Mutations in a nanobody designed against a helix-turn-helix regulator

The target was a helix-turn-helix transcriptional regulator from Desulfovibrionaceae: MARNKEGKQPLCPLEYGLDIFNGKWKTRIICLLGASGTLRYKEIRDNLDGLTDAVLAATLRDMVNDRIVDRRQYNEIPPRVEYSLSEKGASAHKILRSICCWAVRYCPLPEESLPPCKKVGGCPL

The starting nanobody, numbered sequentially rather than by an antibody scheme, was: QLQLVESGGGLVQAGGSMRLSCAASRNIIVMLMGWHRQAPGKQRELVAKIYETSTDYADSVKGRFTISRDNTKNTVYLQMNSLKVEDTAVYYCAAQKMFRTSPYWGQGTQVTVSS

Nothing was measured, and all structures and outcomes here are computed predictions.

The first step put alanine in place of Val30 in the binder's CDR1, and predicted stability was essentially unchanged. Valine had rested against target Leu32, Leu39 and Asn47, whereas alanine only grazed target Leu32, Ser36 and Asn47. That packing apparently contributed little, and the starting sequence remained the working design.

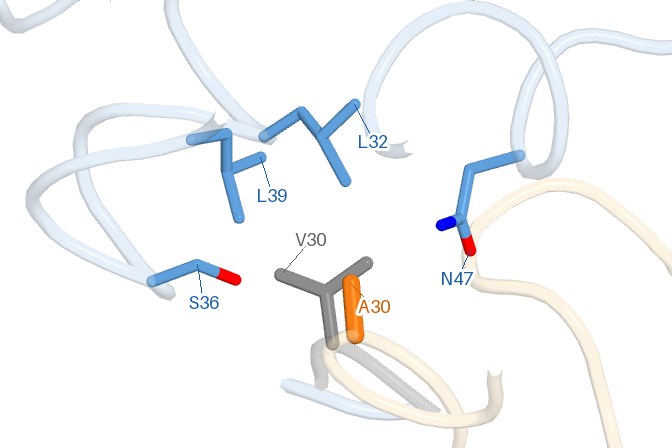
Alanine in place of binder Val30, with the old side chain gray, the new one orange, and target Leu32, Ser36, Leu39 and Asn47 blue. Here and below, any dashes link polar atoms that lie close in one sampled model; only those that persist from model to model count as bonds in the text.

The second step combined valine in place of Ile29 (CDR1), leucine in place of Glu52 (CDR2) and tyrosine in place of Lys97 (CDR3). The calculation was indifferent, so none was kept. Position 29 moved from target Leu39 to Ser36, while position 52 stayed on target Ala35. Lysine's salt bridge to target Asp49 and hydrogen bond to the Asp46 backbone gave way to tyrosine packing against target Asp46 and Asn47.

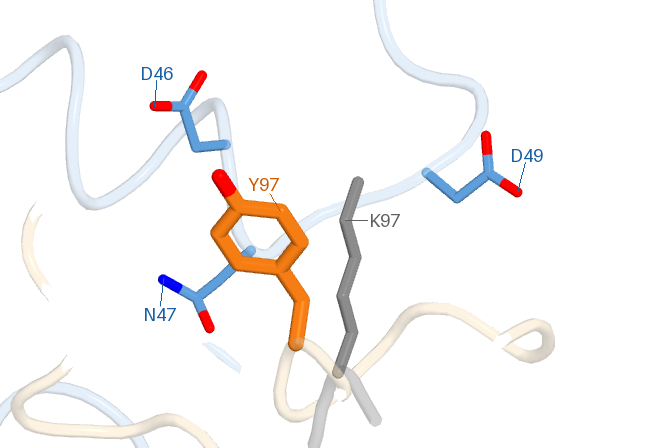
Tyrosine in place of binder Lys97, with target Asp46, Asn47 and Asp49.

Valine in place of Ile29 and leucine in place of Glu52 were tried again, now with phenylalanine in place of Tyr51 in CDR2. This set was predicted to stabilize the complex and became the working design. Val29 lay against target Leu39 and Glu43, and Leu52 against target Ala35. The ring at 51 kept target Pro116 and Val120 and exchanged Cys117 for Lys119. Losing the hydroxyl may suit that largely nonpolar patch, though this mutation was not tested alone.

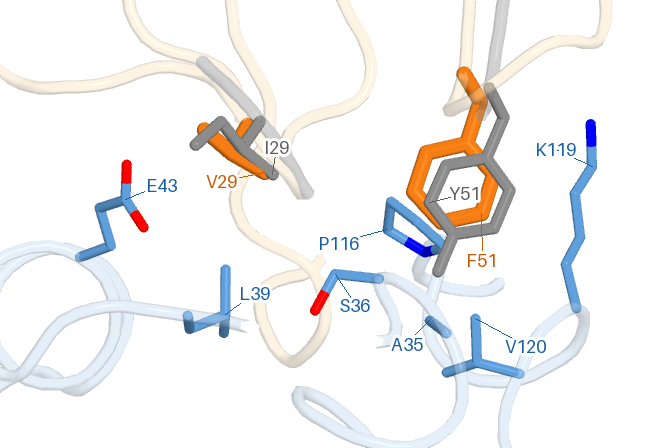
Phenylalanine in place of binder Tyr51 and valine in place of Ile29, with target Leu39, Glu43, Pro116, Lys119 and Val120.

Next came histidine in place of Asn27 (CDR1), glutamate in place of Phe51 and histidine in place of Arg100 (CDR3), a set the calculation disfavored. His27 still hydrogen-bonded to target Asp46, but Glu51 merely brushed target Pro116, and His100 reduced the salt bridge with target Asp49 to a hydrogen bond and packing. Either the lost aromatic ring or the lost charge pair could be responsible. The set was dropped.

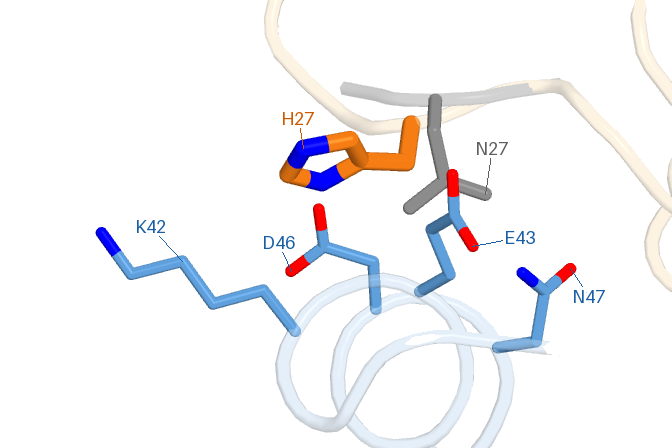
Histidine in place of binder Asn27, with target Lys42, Glu43, Asp46 and Asn47.

Glutamine in place of Thr101 in CDR3 was predicted to destabilize the complex and was not kept. Threonine had only skimmed target Leu109, Ser113 and Pro115, while glutamine formed a hydrogen bond to the Ser113 backbone. The contacts did not explain the loss.

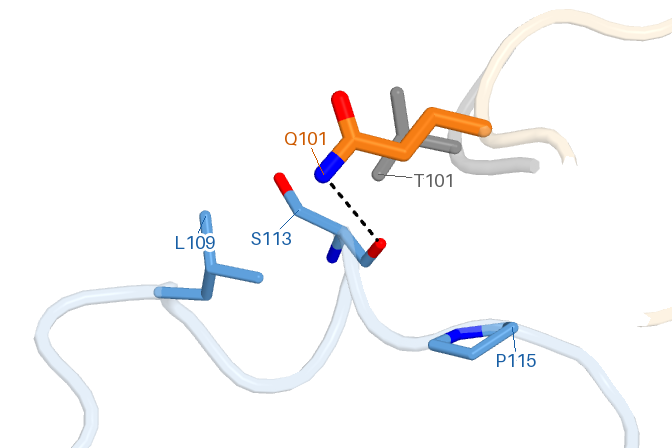
Glutamine in place of binder Thr101, with target Leu109, Ser113 and Pro115.

The sixth step returned to alanine in place of Val30, with no appreciable effect on modelled stability. Alanine gave up target Leu32 but stayed against target Asn47 and hydrogen-bonded to it through the binder backbone. Loss and gain may have cancelled, and the working design kept valine.

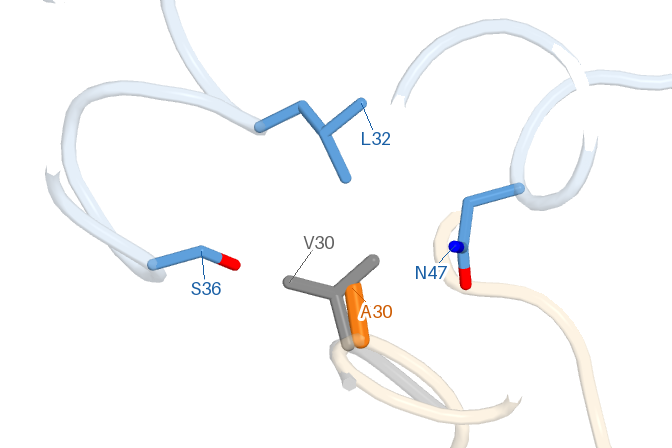
Alanine in place of binder Val30, with target Leu32, Ser36 and Asn47.

Tyrosine in place of Phe99 in CDR3 was disfavored by the calculation. Phenylalanine had nestled among target Arg28, Cys31, Leu32, Leu48 and Cys117. Tyrosine retained Arg28 and Leu48 and hydrogen-bonded to target Asp49, but lost the rest. The new bonds apparently did not repay the lost nonpolar packing, and Phe99 stayed.

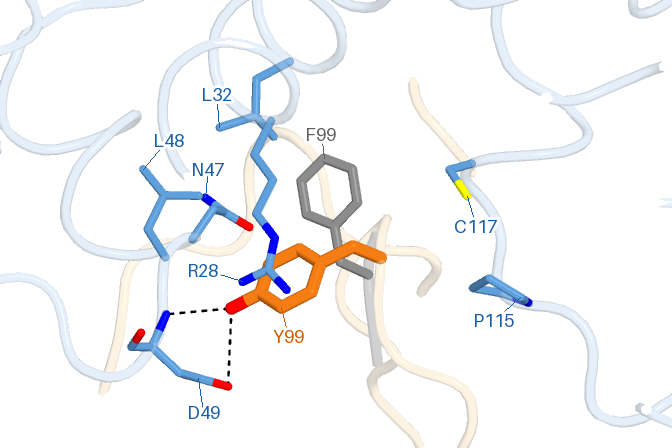
Tyrosine in place of binder Phe99, with target Arg28, Leu32, Leu48, Asp49 and Cys117.

The eighth step joined alanine in place of Val30 with phenylalanine in place of Leu52 and serine in place of Thr101. The calculation favored it, and all three entered the working design. Ala30 again made its backbone hydrogen bond to target Asn47, Phe52 spread from target Ala35 onto Ser36, and Ser101 sat loosely by target Ser113 and Pro115. Since alanine alone had been neutral, the ring's wider coverage of the helix is a plausible cause, but serine or the combination could also account for the gain.

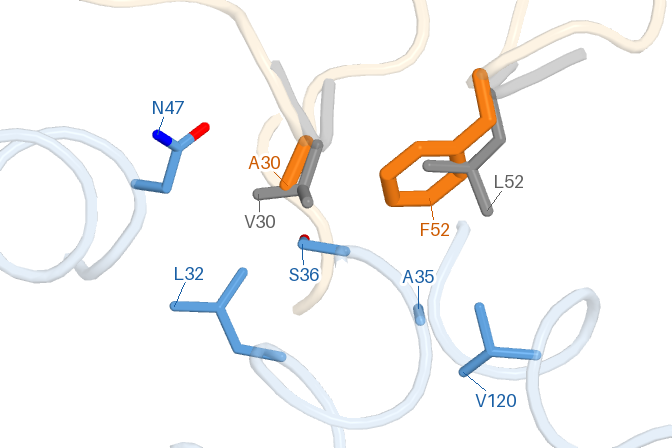
Alanine in place of binder Val30 and phenylalanine in place of Leu52, with target Leu32, Ala35, Ser36 and Asn47.

Proline in place of the binder's Leu32 (CDR1), glycine in place of Phe52 and arginine in place of Gln96 (CDR3) were together predicted to destabilize the complex severely, and were discarded. Binder Leu32 and Gln96 had both pressed on target Pro116, and Phe52 on target Ala35 and Ser36. Their replacements made only glancing contacts, and the binder shifted, with Asn27 losing target Asp46. Proline and glycine may also have disturbed the shape of the loops.

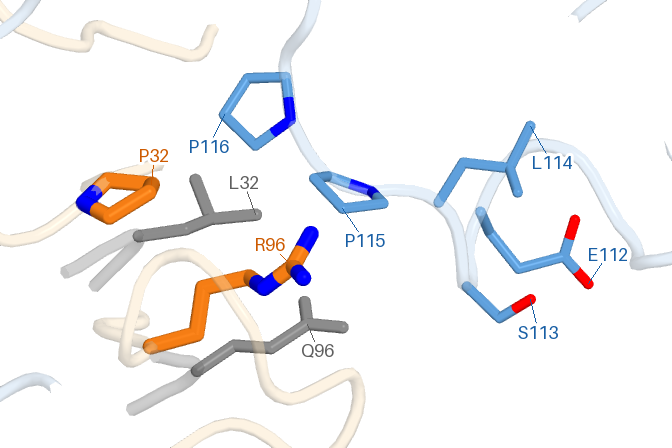
Arginine in place of binder Gln96 and proline in place of binder Leu32, with target Glu112 through Pro116.

With phenylalanine in place of Arg100, the complex was predicted to be less stable, so arginine was retained. The ring lay against target Leu48 and Asp49 but could not replace the salt bridge to Asp49. This single mutation suggests that the charge pair was worth more here than added packing.

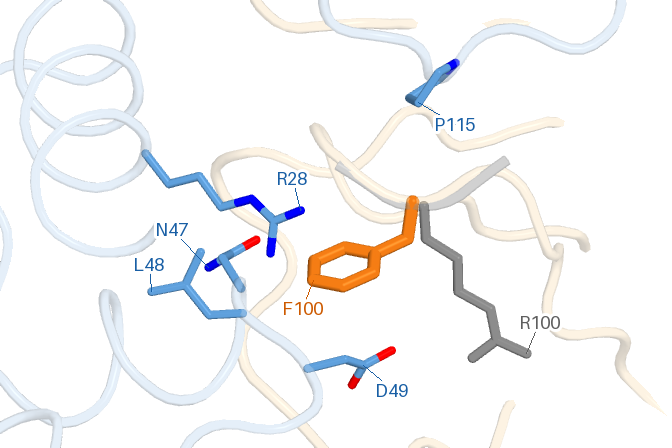
Phenylalanine in place of binder Arg100, with target Leu48 and Asp49.

The eleventh step brought leucine in place of Asn27, asparagine in place of Ala30 and leucine in place of Lys97. It was strongly disfavored by the calculation and set aside. Leu27 kept target Glu43 but lost the hydrogen bonds to target Asp46 and Asn47. Asn30 traded the backbone bond to Asn47 for a hydrogen bond to target Ser36, and Leu97 touched target Asp49 without lysine's polar interactions. Stripping polar partners from this acidic stretch was probably costly, although the three effects could not be separated.

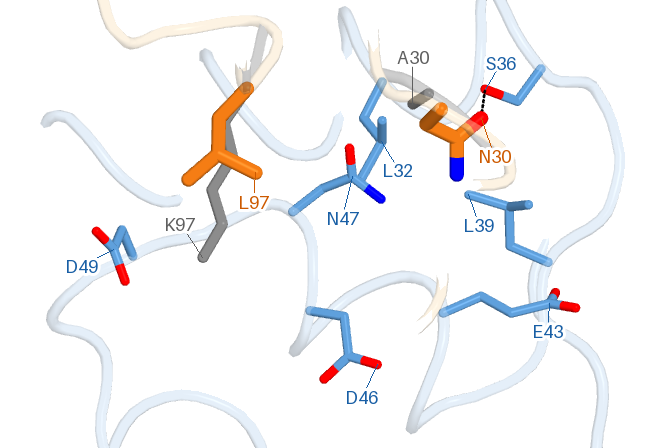
Asparagine in place of binder Ala30 and leucine in place of Lys97, with target Ser36, Asp46, Asn47 and Asp49.

Methionine in place of Ile28 (CDR1), aspartate in place of Lys97 and glycine in place of Ser101 were predicted to destabilize the complex, leaving the working design as it was. Positions 28 and 101 hardly reached the target before or after. Asp97, however, put a negative charge beside target Asp49 where a salt bridge had been, making repulsion the likeliest explanation, even though binder Arg26 now paired with Asp49.

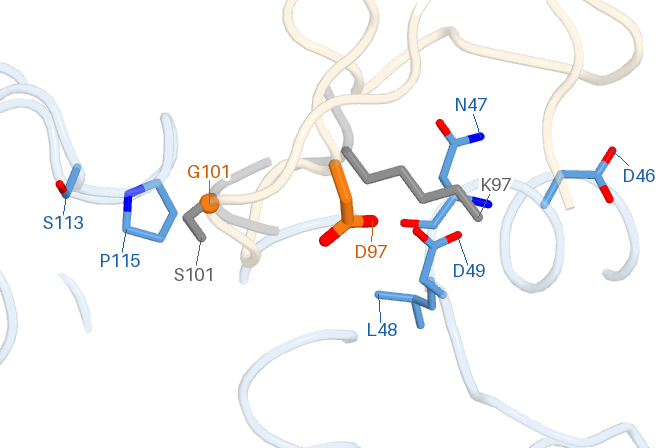
Aspartate in place of binder Lys97 and glycine in place of Ser101, with target Asp46, Asp49, Ser113 and Pro115.

The thirteenth step tried glutamine in place of Phe99, which the calculation disfavored. Glutamine stayed against target Arg28 and hydrogen-bonded to its backbone, but abandoned target Cys31, Leu48 and Cys117. As with tyrosine, a polar bond seemed a poor exchange for filling this pocket, and phenylalanine was kept.

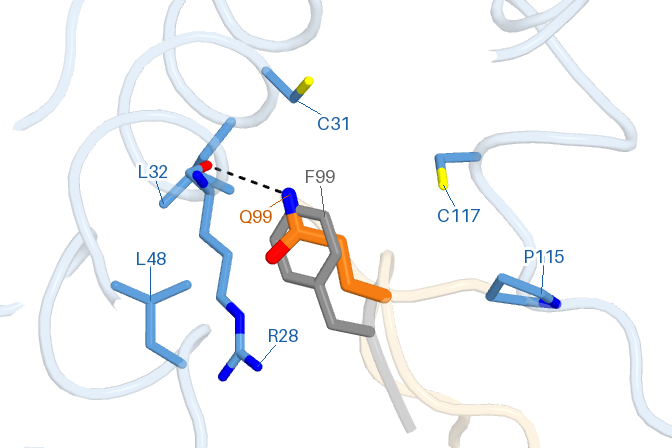
Glutamine in place of binder Phe99, with target Arg28, Cys31, Leu48 and Cys117.

Glutamine in place of Phe99 was then combined with glutamine in place of Ile28 and methionine in place of Phe51. The predicted destabilization was large, and nothing was carried forward. The binder could not be placed reliably, so no new contacts could be read. The rings that had met target Cys31 and Leu48 (Phe99) and target Pro116 and Val120 (Phe51) were both gone, perhaps leaving too little to anchor it.

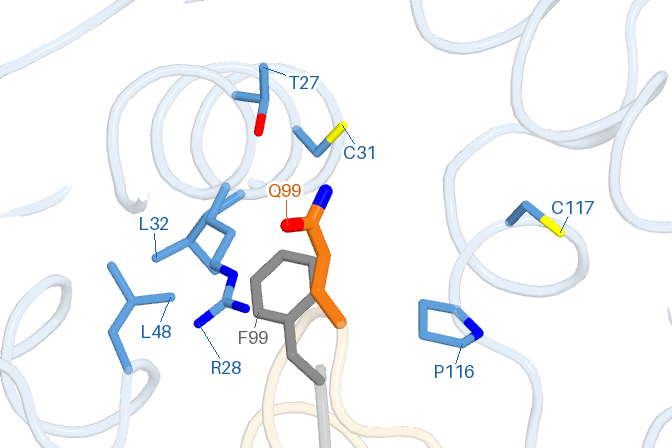
Glutamine in place of binder Phe99, with target Arg28, Cys31, Leu32, Leu48, Pro116 and Cys117.

Tyrosine in place of Lys97, this time alone, was predicted to stabilize the complex and joined the working design. It gave up the salt bridge to target Asp49 and the hydrogen bond to the Asp46 backbone, and lay along target Asn47, Leu48 and Asp49. A broad ring against this stretch apparently outweighed the charge pair. The same mutation had been part of a neutral set in the second step, where it packed differently, so its value may depend on its neighbors.

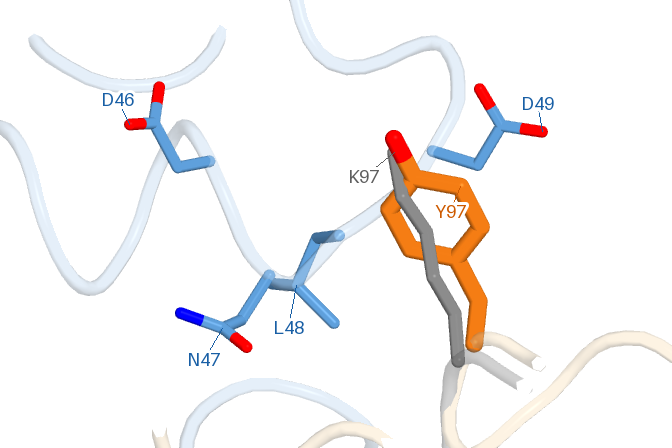
Tyrosine in place of binder Lys97, with target Asp46, Asn47, Leu48 and Asp49.

Tyrosine in place of Phe99 was revisited on this background and was heavily disfavored by the calculation. The ring lost target Cys31 and Cys117 and picked up target Pro115, while its backbone bonded to those of target Asn47 and Asp49. The whole binder moved, and its Arg26 and Asn27 lost their packing against target Asp46. The pocket again seemed unable to accommodate the hydroxyl, and Phe99 remained.

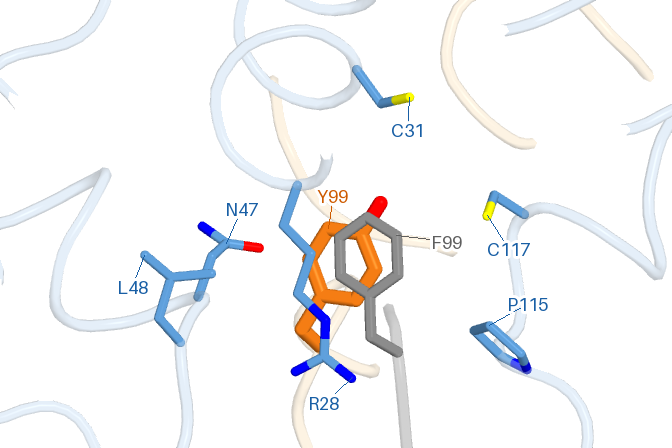
Tyrosine in place of binder Phe99, with target Arg28, Cys31, Asn47, Leu48, Pro115 and Cys117.

The seventeenth step put tyrosine in place of each of Val29, Ala30 and Phe51. This was predicted to destabilize the complex greatly and was not adopted. Val29 had been near target Leu39, Ala30 against target Asn47, and Phe51 on target Pro116, Lys119 and Val120. No trustworthy arrangement emerged for the mutant, so crowding by the large rings in CDR1 is only a guess.

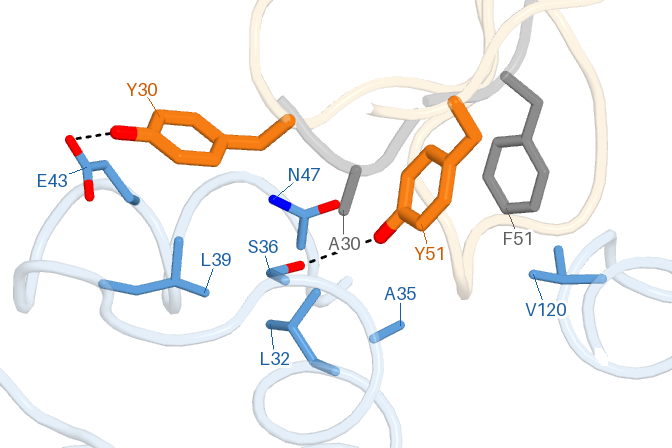
Tyrosine in place of binder Ala30 and Phe51, with target Leu32, Leu39, Asn47 and Val120.

The best design overall came from the fifteenth step: QLQLVESGGGLVQAGGSMRLSCAASRNIVAMLMGWHRQAPGKQRELVAKIFFTSTDYADSVKGRFTISRDNTKNTVYLQMNSLKVEDTAVYYCAAQYMFRSSPYWGQGTQVTVSS

It carried Val29, Ala30, Phe51, Phe52, Tyr97 and Ser101. The calculation strongly favored it over the starting nanobody, and its interface was predicted with confidence.

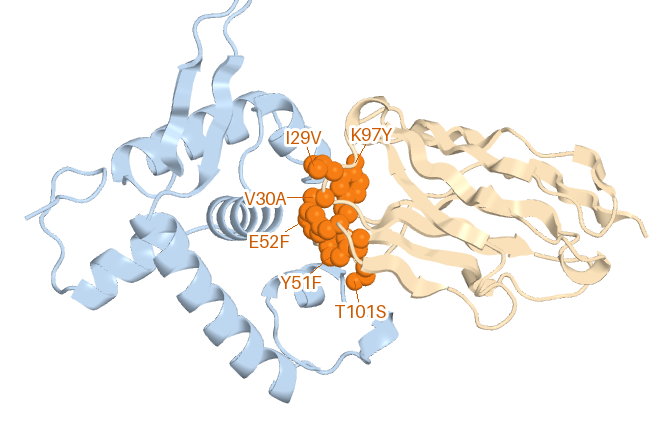
The whole final complex, with the target pale blue, the binder pale orange and the side chains that differ from the start as orange spheres.

For this target, the predictions favored an aromatic core with a polar edge. The clearest requirement was phenylalanine at binder position 99, among target Arg28, Cys31, Leu48 and Cys117. Beside it, the unmutated Met98 met target Leu32, Cys117 and Val120. Single mutations also supported tyrosine at 97, along target Asn47 to Asp49, and arginine at 100, paired with Asp49. Support came only from combined mutations for phenylalanine at 51 on target Pro116 and Val120, phenylalanine at 52 on target Ala35 and Ser36, binder Leu32 and Gln96 against Pro116, and binder Asn27 bonding to target Asp46 and Asn47. Small side chains sufficed at binder positions 30 and 101.

The predictions argued against a hydroxyl or amide at 99, an uncharged ring at 100 and glutamine at 101. Less directly, they disfavored acidic residues at 51 or 97, leucine at 27 and 97, bulky rings at 29 and 30, and loss of the packing around target Pro116. A new hydrogen bond was not by itself a sign of greater predicted stability, particularly when it cost nonpolar packing.